The target is RNA polymerase II subunit Rpb5b from Hexamita inflata: MQSVQEKLVTAVGNLVDMLEYRGIDVSELAPLRALTIDDVQKELTPEYLKSLTIQLPTVAVYFAVDFARDTVTELKDTTIVVCFQKPKPSALVNKTAQVFHVDELMINITKNALVPQHERVSSKDEIKRILAQLMAEFTQLPVIFENDAMAKYIGSKSGELVRVIRKSKQAGEFVVYRAVM

The starting binder is a 65-residue minibinder: DYEEFLKQFEDMYDDYEEEFREMLEEFRKQDDENYEYDMRMYLKYLYDMYEDFVWLFRMFLRRAA

Here is the predicted structure of the unmutated complex.
């Protein structure tokens, strides 16, 4: 069983990998990738967790013990909150920020051989162009829900598309689109 | 066009069947409490692959008509 400090170290590393997978420049986060158990305080107070805040041009990441108690009141749709206590579903209602429990970051799911590449398609113009190319309505596509592990990993929102890129040694690459609901 | 689609579909299936066999071998090496999580993820991604192939086949039929 991992200690809370071990969970923090693992979660931070996987979080940086997730941001990089999303196409975000994570070069400033090299110290966080190098974090070790010896670098972490023995008690993860809200004050210490606040000191770990990540601020990048396209994303902000906050760490909290309890989401409802410890997070800022104004959160954007580009905000990620990582919580050490599992948030109650009622605390997540009507929140625009994306919330992870630390346990969700213990494994990098993109390392699973059966998980194909997933790309977020969030531009309304690009979505319209893709639907036109497919000669399909949004509702005719296969569905991926917002809470799907990979949809969450890439930050997809309802109304967007996910581009799934499957590679085959014999057939090459093929692309499938899923509608986010 | 039809025979090309069937060849491509068969090639995709063969490649993914090989990857699924490799994944099953990884499951057999696991001897811990994560087995249920890994099996759930395996089944989820196998189902997703099936849906993707069905959708590709449907789109092929729409364009051929």
């Amino acid at each position: 069983m991992q200690s809370v400090q071990e969970k923090l170290v693992t979660a931070v590393g996987n979080l940086v990998d997730m941001l990089e997978y999303r196409g975000i420049d994570v070069s400033e986060l090299a110290p966080l990738r190098a974090l070790t158990i010896d670098d972490v305080q023995k008690e993860l107070t809200p004050e210490y967790l606040k000191s770990l805040t990540i601020q990048l041009p396209t994303v902000a990441v906050y760490f909290a013990v309890d989401f409802a108690r410890d997070t800022v009141t104004e959160l954007k749709d580009t905000t990620i909150v990582v919580c050490f206590q599992k948030p109650k579903p009622s605390a997540l209602v009507n929140k625009t920020a994306q919330v992870f429990h630390v346990d969700e970051l213990m494994i990098n799911i993109t390392k699973n051989a059966l998980v194909p590449q997933h790309e977020r398609v969030s531009s309304k113009d690009e979505i319209k162009r893709i639907l036109a190319q497919l000669m399909a309505e949004f509702t005719q596509l296969p569905v991926i829900f917002e809470n799907d592990a990979m949809a969450k990993y890439i930050g997809s929102k309802s109304g967007e598309l996910v581009r799934v890129i499957r590679k085959s040694k014999q057939a090459g690459e093929f692309v499938v689109y899923r509608a986010v609901m | 066009d039809y025979e090309e689609f069937l060849k491509q579909f068969e090639d995709m299936y063969d490649d993914y069947e090989e990857e699924f066999r490799e994944m099953l071998e990884e499951f057999r090496k696991q001897d811990d409490e994560n087995y249920e999580y890994d099996m759930r993820m395996y089944l989820k991604y196998l189902y997703d692959m099936y849906e993707d192939f069905v959708w590709l086949f449907r789109m092929f039929l729409r364009r051929a008509a």

The site combined hydrophobic patches around the target's L114, L141, P142, F174 and V176 with charged groups at D148, R166 and R178. The binder's first helix lay against the target's K167 to A171 stretch, and its second ran from the target's I107 to L134. Every structure and outcome described here was computed, and none was measured. Each trial was compared with the parent sequence, the best design up to that point.

Trial 1 changed the binder's M to I at position 41 and D to N at position 48. M41 had only grazed the target's I109, while D48 sat near the like charge of target D148. Predicted binding was essentially unchanged. I41 packed against target I109 and N112, and N48 kept a backbone hydrogen bond to target R178. Removing the like charge brought no evident gain in this pairing.

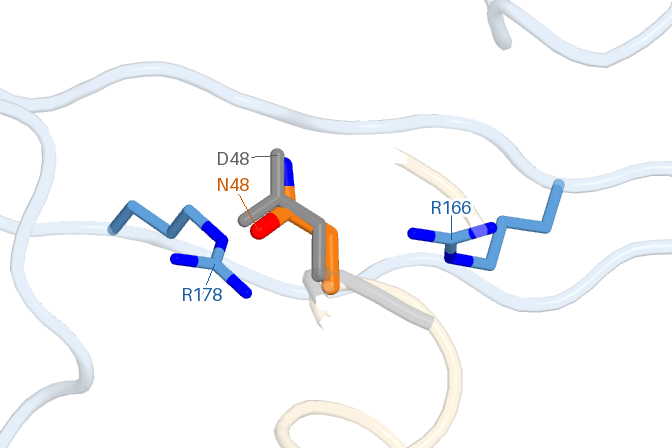
D to N at binder position 48 beside target R166 and R178, with the old side chain gray, the new one orange and target residues blue. Only one of the repeated predictions is pictured each time, with dashes for its possible hydrogen bonds; the text counts only contacts that most of the models share.

Trial 2 combined D to G at position 14, L to Y at 56 and R to Q at 63. L56 had rested on target F174 and V176, while the other two made only glancing contacts. The modelled interface held about level, so the parent sequence stayed. Y56 traded target F174 for L134 and a hydrogen bond to the Y177 backbone, and Q63 met target M135. The binder's D15 lost some hydrogen bonds, so gains and losses may have cancelled.

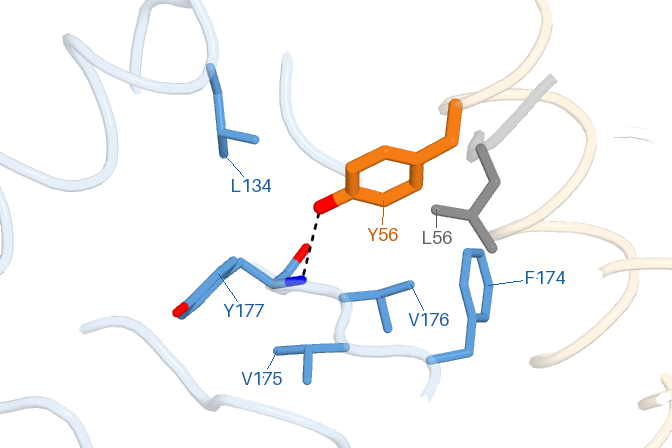
L to Y at binder position 56, among target L134, F174, V176 and Y177.

Trial 3 made three substitutions: Y to F at position 16, M to E at 23 and D to N at 48. Y16 had packed on target R166 and F174 and hydrogen-bonded to the K167 backbone. M23 had touched target L114, and D48 was still near target D148. Predicted binding was improved, and all three were carried forward. F16 lay against target R166, K167, S168 and F174, and E23 against A113 and L114. The ring may have settled better without its hydroxyl, though the credit belongs to the set.

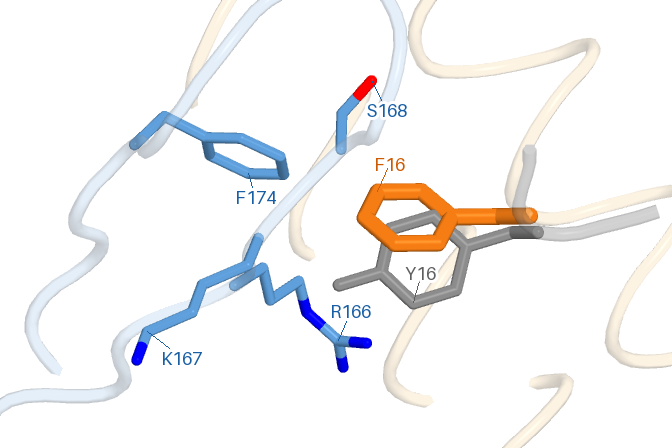
Y to F at binder position 16, against target R166, K167, S168 and F174.

In trial 4, D became E at position 15 and M became I at 41. D15 had hydrogen-bonded to target S168, Q170 and the nearby backbone, and M41 now rested on target I109. The modelled interface improved, and both joined the parent sequence. E15 kept the bonds to S168 and the backbone and packed along target S168 and K169, while I41 stayed on I109. Glutamate's extra length may suit this loop, but its effect was not isolated.

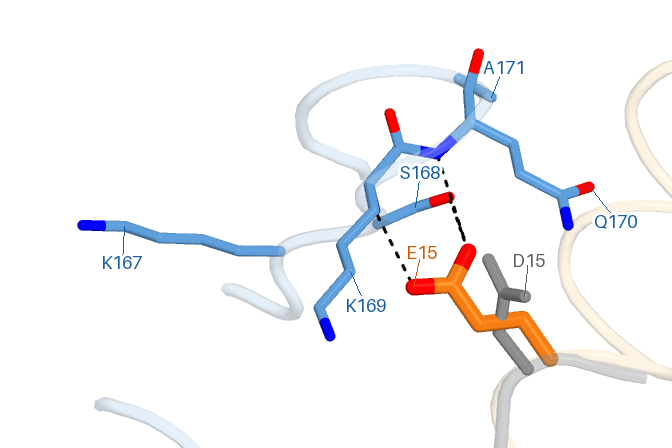
D to E at binder position 15, along target K167 to A171.

Trial 5 tried D to N at position 11, E to F at 19 and K to H at 44. D11 had touched target Q170, E19 had brushed target A113 and L114, and K44 had formed a salt bridge with target D148. The set was predicted to impair binding and was dropped. N11 stayed on Q170 and F19 covered A113 and L114, but H44 offered D148 only a hydrogen bond. Histidine is mostly uncharged, making the lost salt bridge a plausible cause.

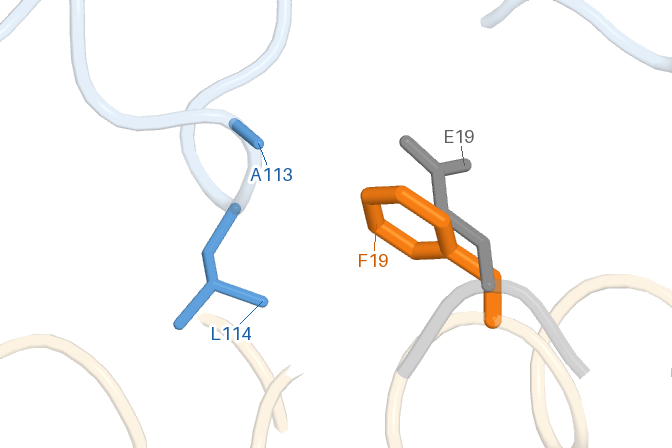
E to F at binder position 19, beside target A113 and L114.

Trial 6 paired K to H at position 44 with W to F at 55 and R to K at 62. K44 had bridged to target D148, W55 had covered target Q140, L141 and P142, and R62 had bonded to the target's M135 backbone. Predicted binding was sharply reduced. K62 preserved its bond, but H44 again gave up the salt bridge and the smaller F55 no longer reached Q140. Either loss could have contributed.

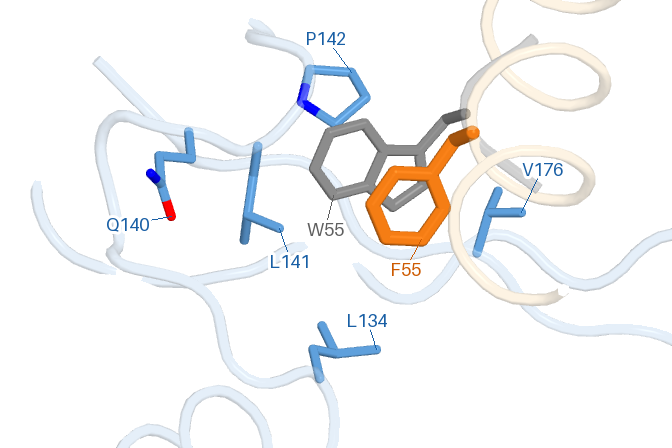
W to F at binder position 55, near target Q140, L141 and P142.

Trial 7 brought together D to N at position 11, F to I at 53 and W to F at 55. The old residues had touched target Q170, F174 and the Q140 to P142 stretch, respectively. The modelled interface deteriorated greatly. N11 held its contact and F55 kept L141 and P142, but I53 had no stable partner, and binder F16 lost target R166. Isoleucine was perhaps too short to replace an aromatic ring against F174.

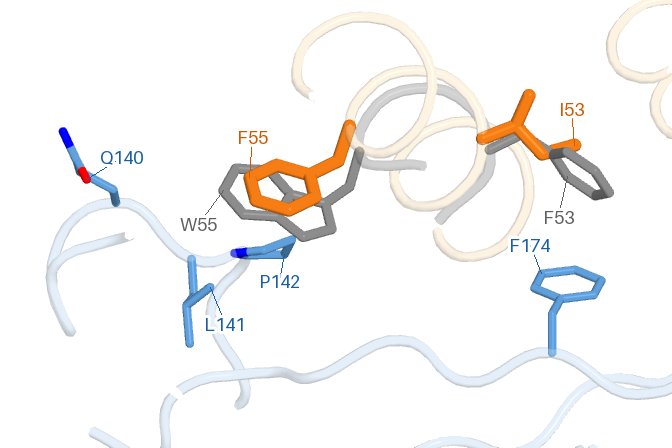
W to F at binder position 55 and F to I at 53, with target Q140, L141, P142 and F174.

Trial 8 changed only K to H at position 44 and W to F at 55, the residues facing target D148 and Q140 to P142. Predicted binding fell steeply, and the parent sequence stood. The new contacts at both positions matched trial 6, so a large loss did not require the substitution at 62.

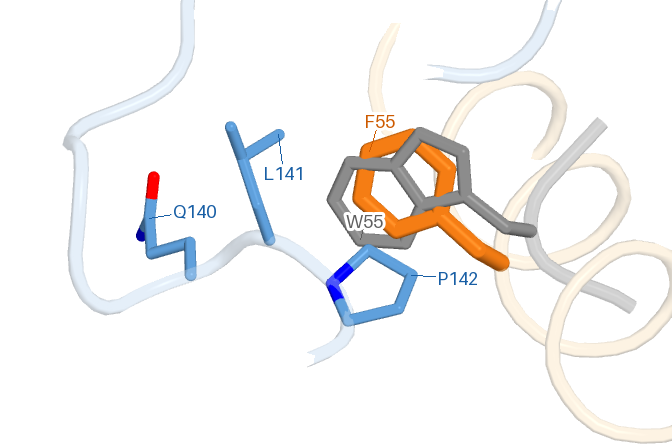
W to F at binder position 55, over target Q140, L141 and P142.

Trial 9 used D to N at position 11, E to F at 19 and L to V at 56. D11 had been on target Q170, E19 at the edge of target A113 and L114, and L56 on target F174. These substitutions were predicted to improve binding, and all were kept. N11 and V56 retained their partners, F19 packed onto A113 and L114, and binder W55 gained a hydrogen bond to the target's Q140 backbone. Phenylalanine plausibly suited that nonpolar patch better than glutamate. Since trial 5 shared the first two substitutions, the difference lay in keeping K44, adding V56, or both.

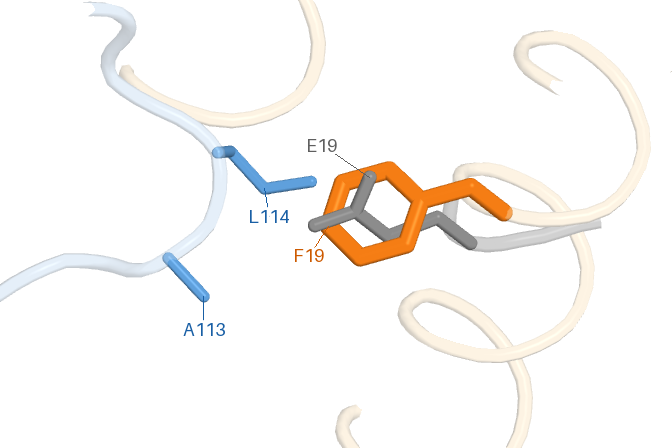
E to F at binder position 19, with target A113 and L114.

Trial 10 changed K to M at position 44 and D to E at 52. K44 had paired with target D148, and D52 with target R166 and R178. The modelled interface deteriorated severely. No reliable bound arrangement emerged, so new contacts could not be read. Methionine cannot form a salt bridge, and glutamate may have been too long for the arginine pair.

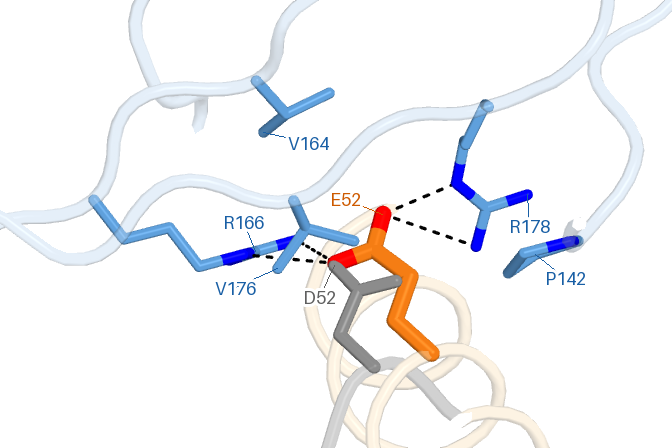
D to E at binder position 52, near target R166, V176 and R178.

Trial 11 substituted D to H at position 52, R to E at 62 and R to H at 63. D52 had engaged the target's arginine pair, R62 had hydrogen-bonded to target M135 and Q140, and R63 to the target's Q133 backbone. Predicted binding was greatly reduced, and the binder again could not be placed with confidence. Losing the acid at 52 is a likely cause, though the binder's arginines may also have mattered.

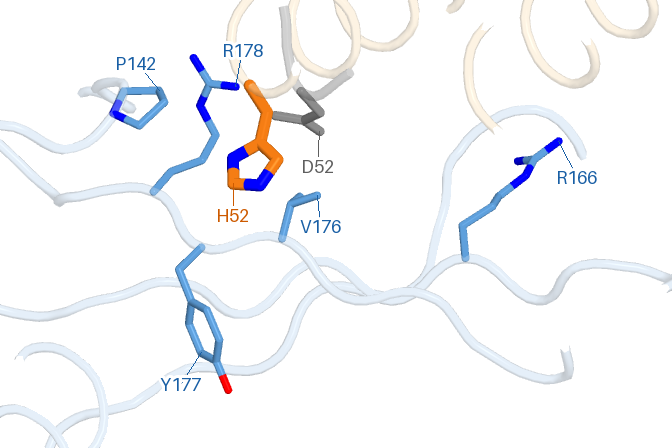
D to H at binder position 52, near target R166, V176 and R178.

Trial 12 tested N to V at position 11, E to I at 15 and V to T at 56. N11 had touched target Q170, E15 had hydrogen-bonded to target S168 and the K169 backbone, and V56 had met target F174. The combination was predicted to impair binding badly. T56 stayed on F174, but V11 shifted to target A171 through F174, and I15 packed on target R166 to S168, which binder F16 lost. Without E15's hydrogen bonds, the first helix probably slipped.

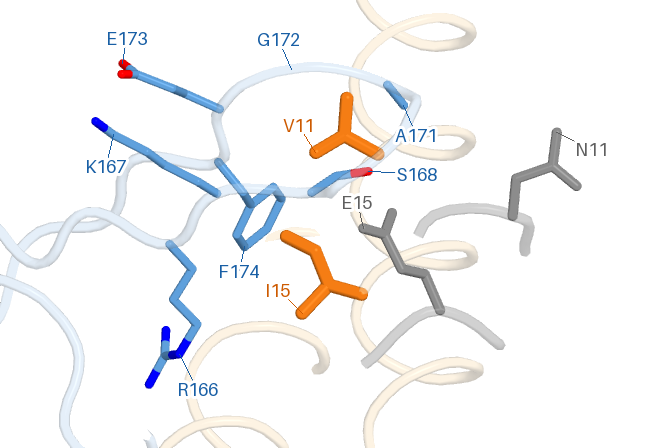
E to I at binder position 15 and N to V at 11, with target R166 to S168 and A171 to F174.

Trial 13 changed R to I at position 28, Q to K at 30 and W to F at 55. The first two had no lasting target contact, while W55 packed on target L134, L141 and P142 and bonded to the Q140 backbone. The modelled interface improved, and all three entered the parent sequence. I28 and K30 remained off the target and F55 kept only L141 and P142, so the contacts do not explain the gain. F55's earlier setbacks may have come from its companion substitutions or the different parent sequence.

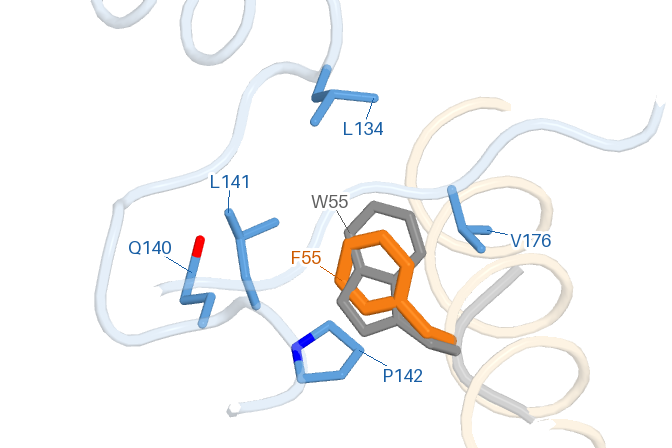
W to F at binder position 55, among target L134, Q140, L141 and P142.

Trial 14 made M to I at position 12, N to F at 34 and R to K at 62. M12 had packed on target F174, N34 sat in the binder's loop with no steady target contact, and R62 bonded to the target's M135 backbone. Predicted binding was reduced, and the set was discarded. I12 added target A171, F34 found no partner and K62 kept its bond, while binder E51 lost target P142. These small shifts point to no clear cause.

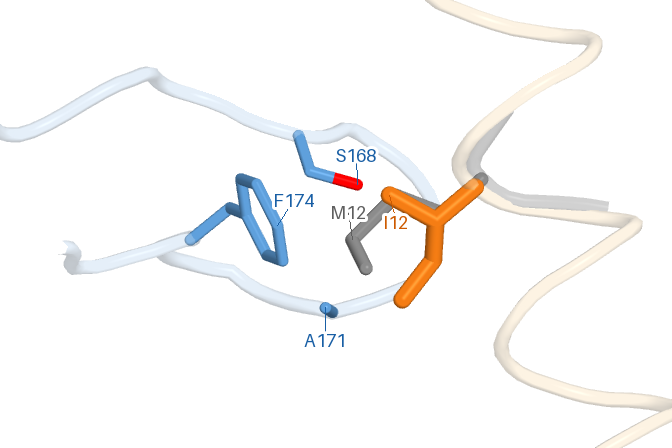
M to I at binder position 12, near target S168, A171 and F174.

Trial 15 changed E to R at position 51, F to H at 53 and F to W at 55. E51 had formed a salt bridge with target R178, F53 had rested on target F174, and F55 on target L141 and P142. The modelled interface deteriorated drastically, leaving no trustworthy placement. Tryptophan had been accommodated at 55 before, so an arginine facing R178 and a more polar ring at 53 are the likelier causes.

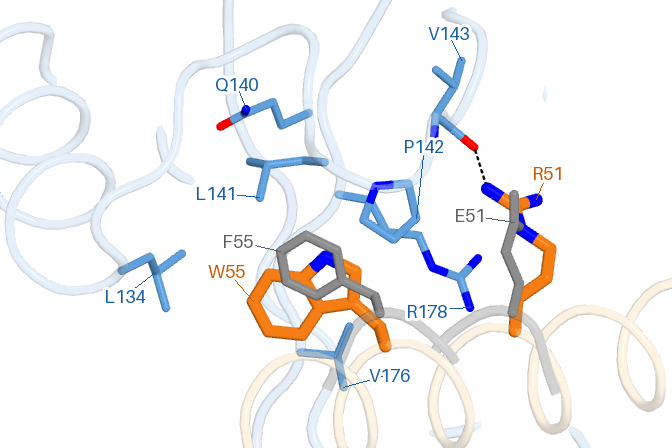
F to W at binder position 55 and E to R at 51, near target L141, P142 and R178.

The best design came from trial 13, with a confidently modelled interface and predicted binding far better than at the start: DYEEFLKQFENMYDEFEEFFREELEEFIKKDDENYEYDMRIYLKYLYNMYEDFVFVFRMFLRRAA

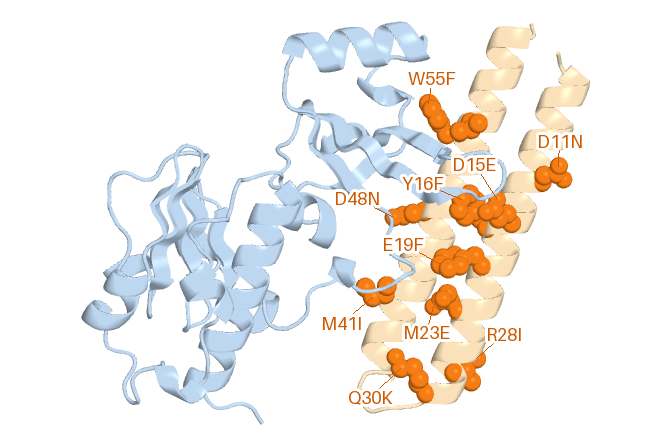
The final complex, with the target pale blue, the binder pale orange and side chains that differ from the start as orange spheres.

The predictions favor a binder that matches this target's charges: K44 facing target D148, D52 between target R166 and R178, and E51 beside R178. They favor an acidic hydrogen-bonding residue at binder position 15 for the target's S168 and K169. For packing, they favor F16 and F53 against target F174 with V56 alongside, F19 on target A113 and L114, I41 on target I109, and an aromatic ring at 55 over target L141 and P142.

Because substitutions came in groups, these preferences are inferences. The predictions argue against removing the positive charge at binder position 44, lengthening or neutralizing D52, reversing the charge at 51, replacing F53, or putting a hydrophobic side chain at 15.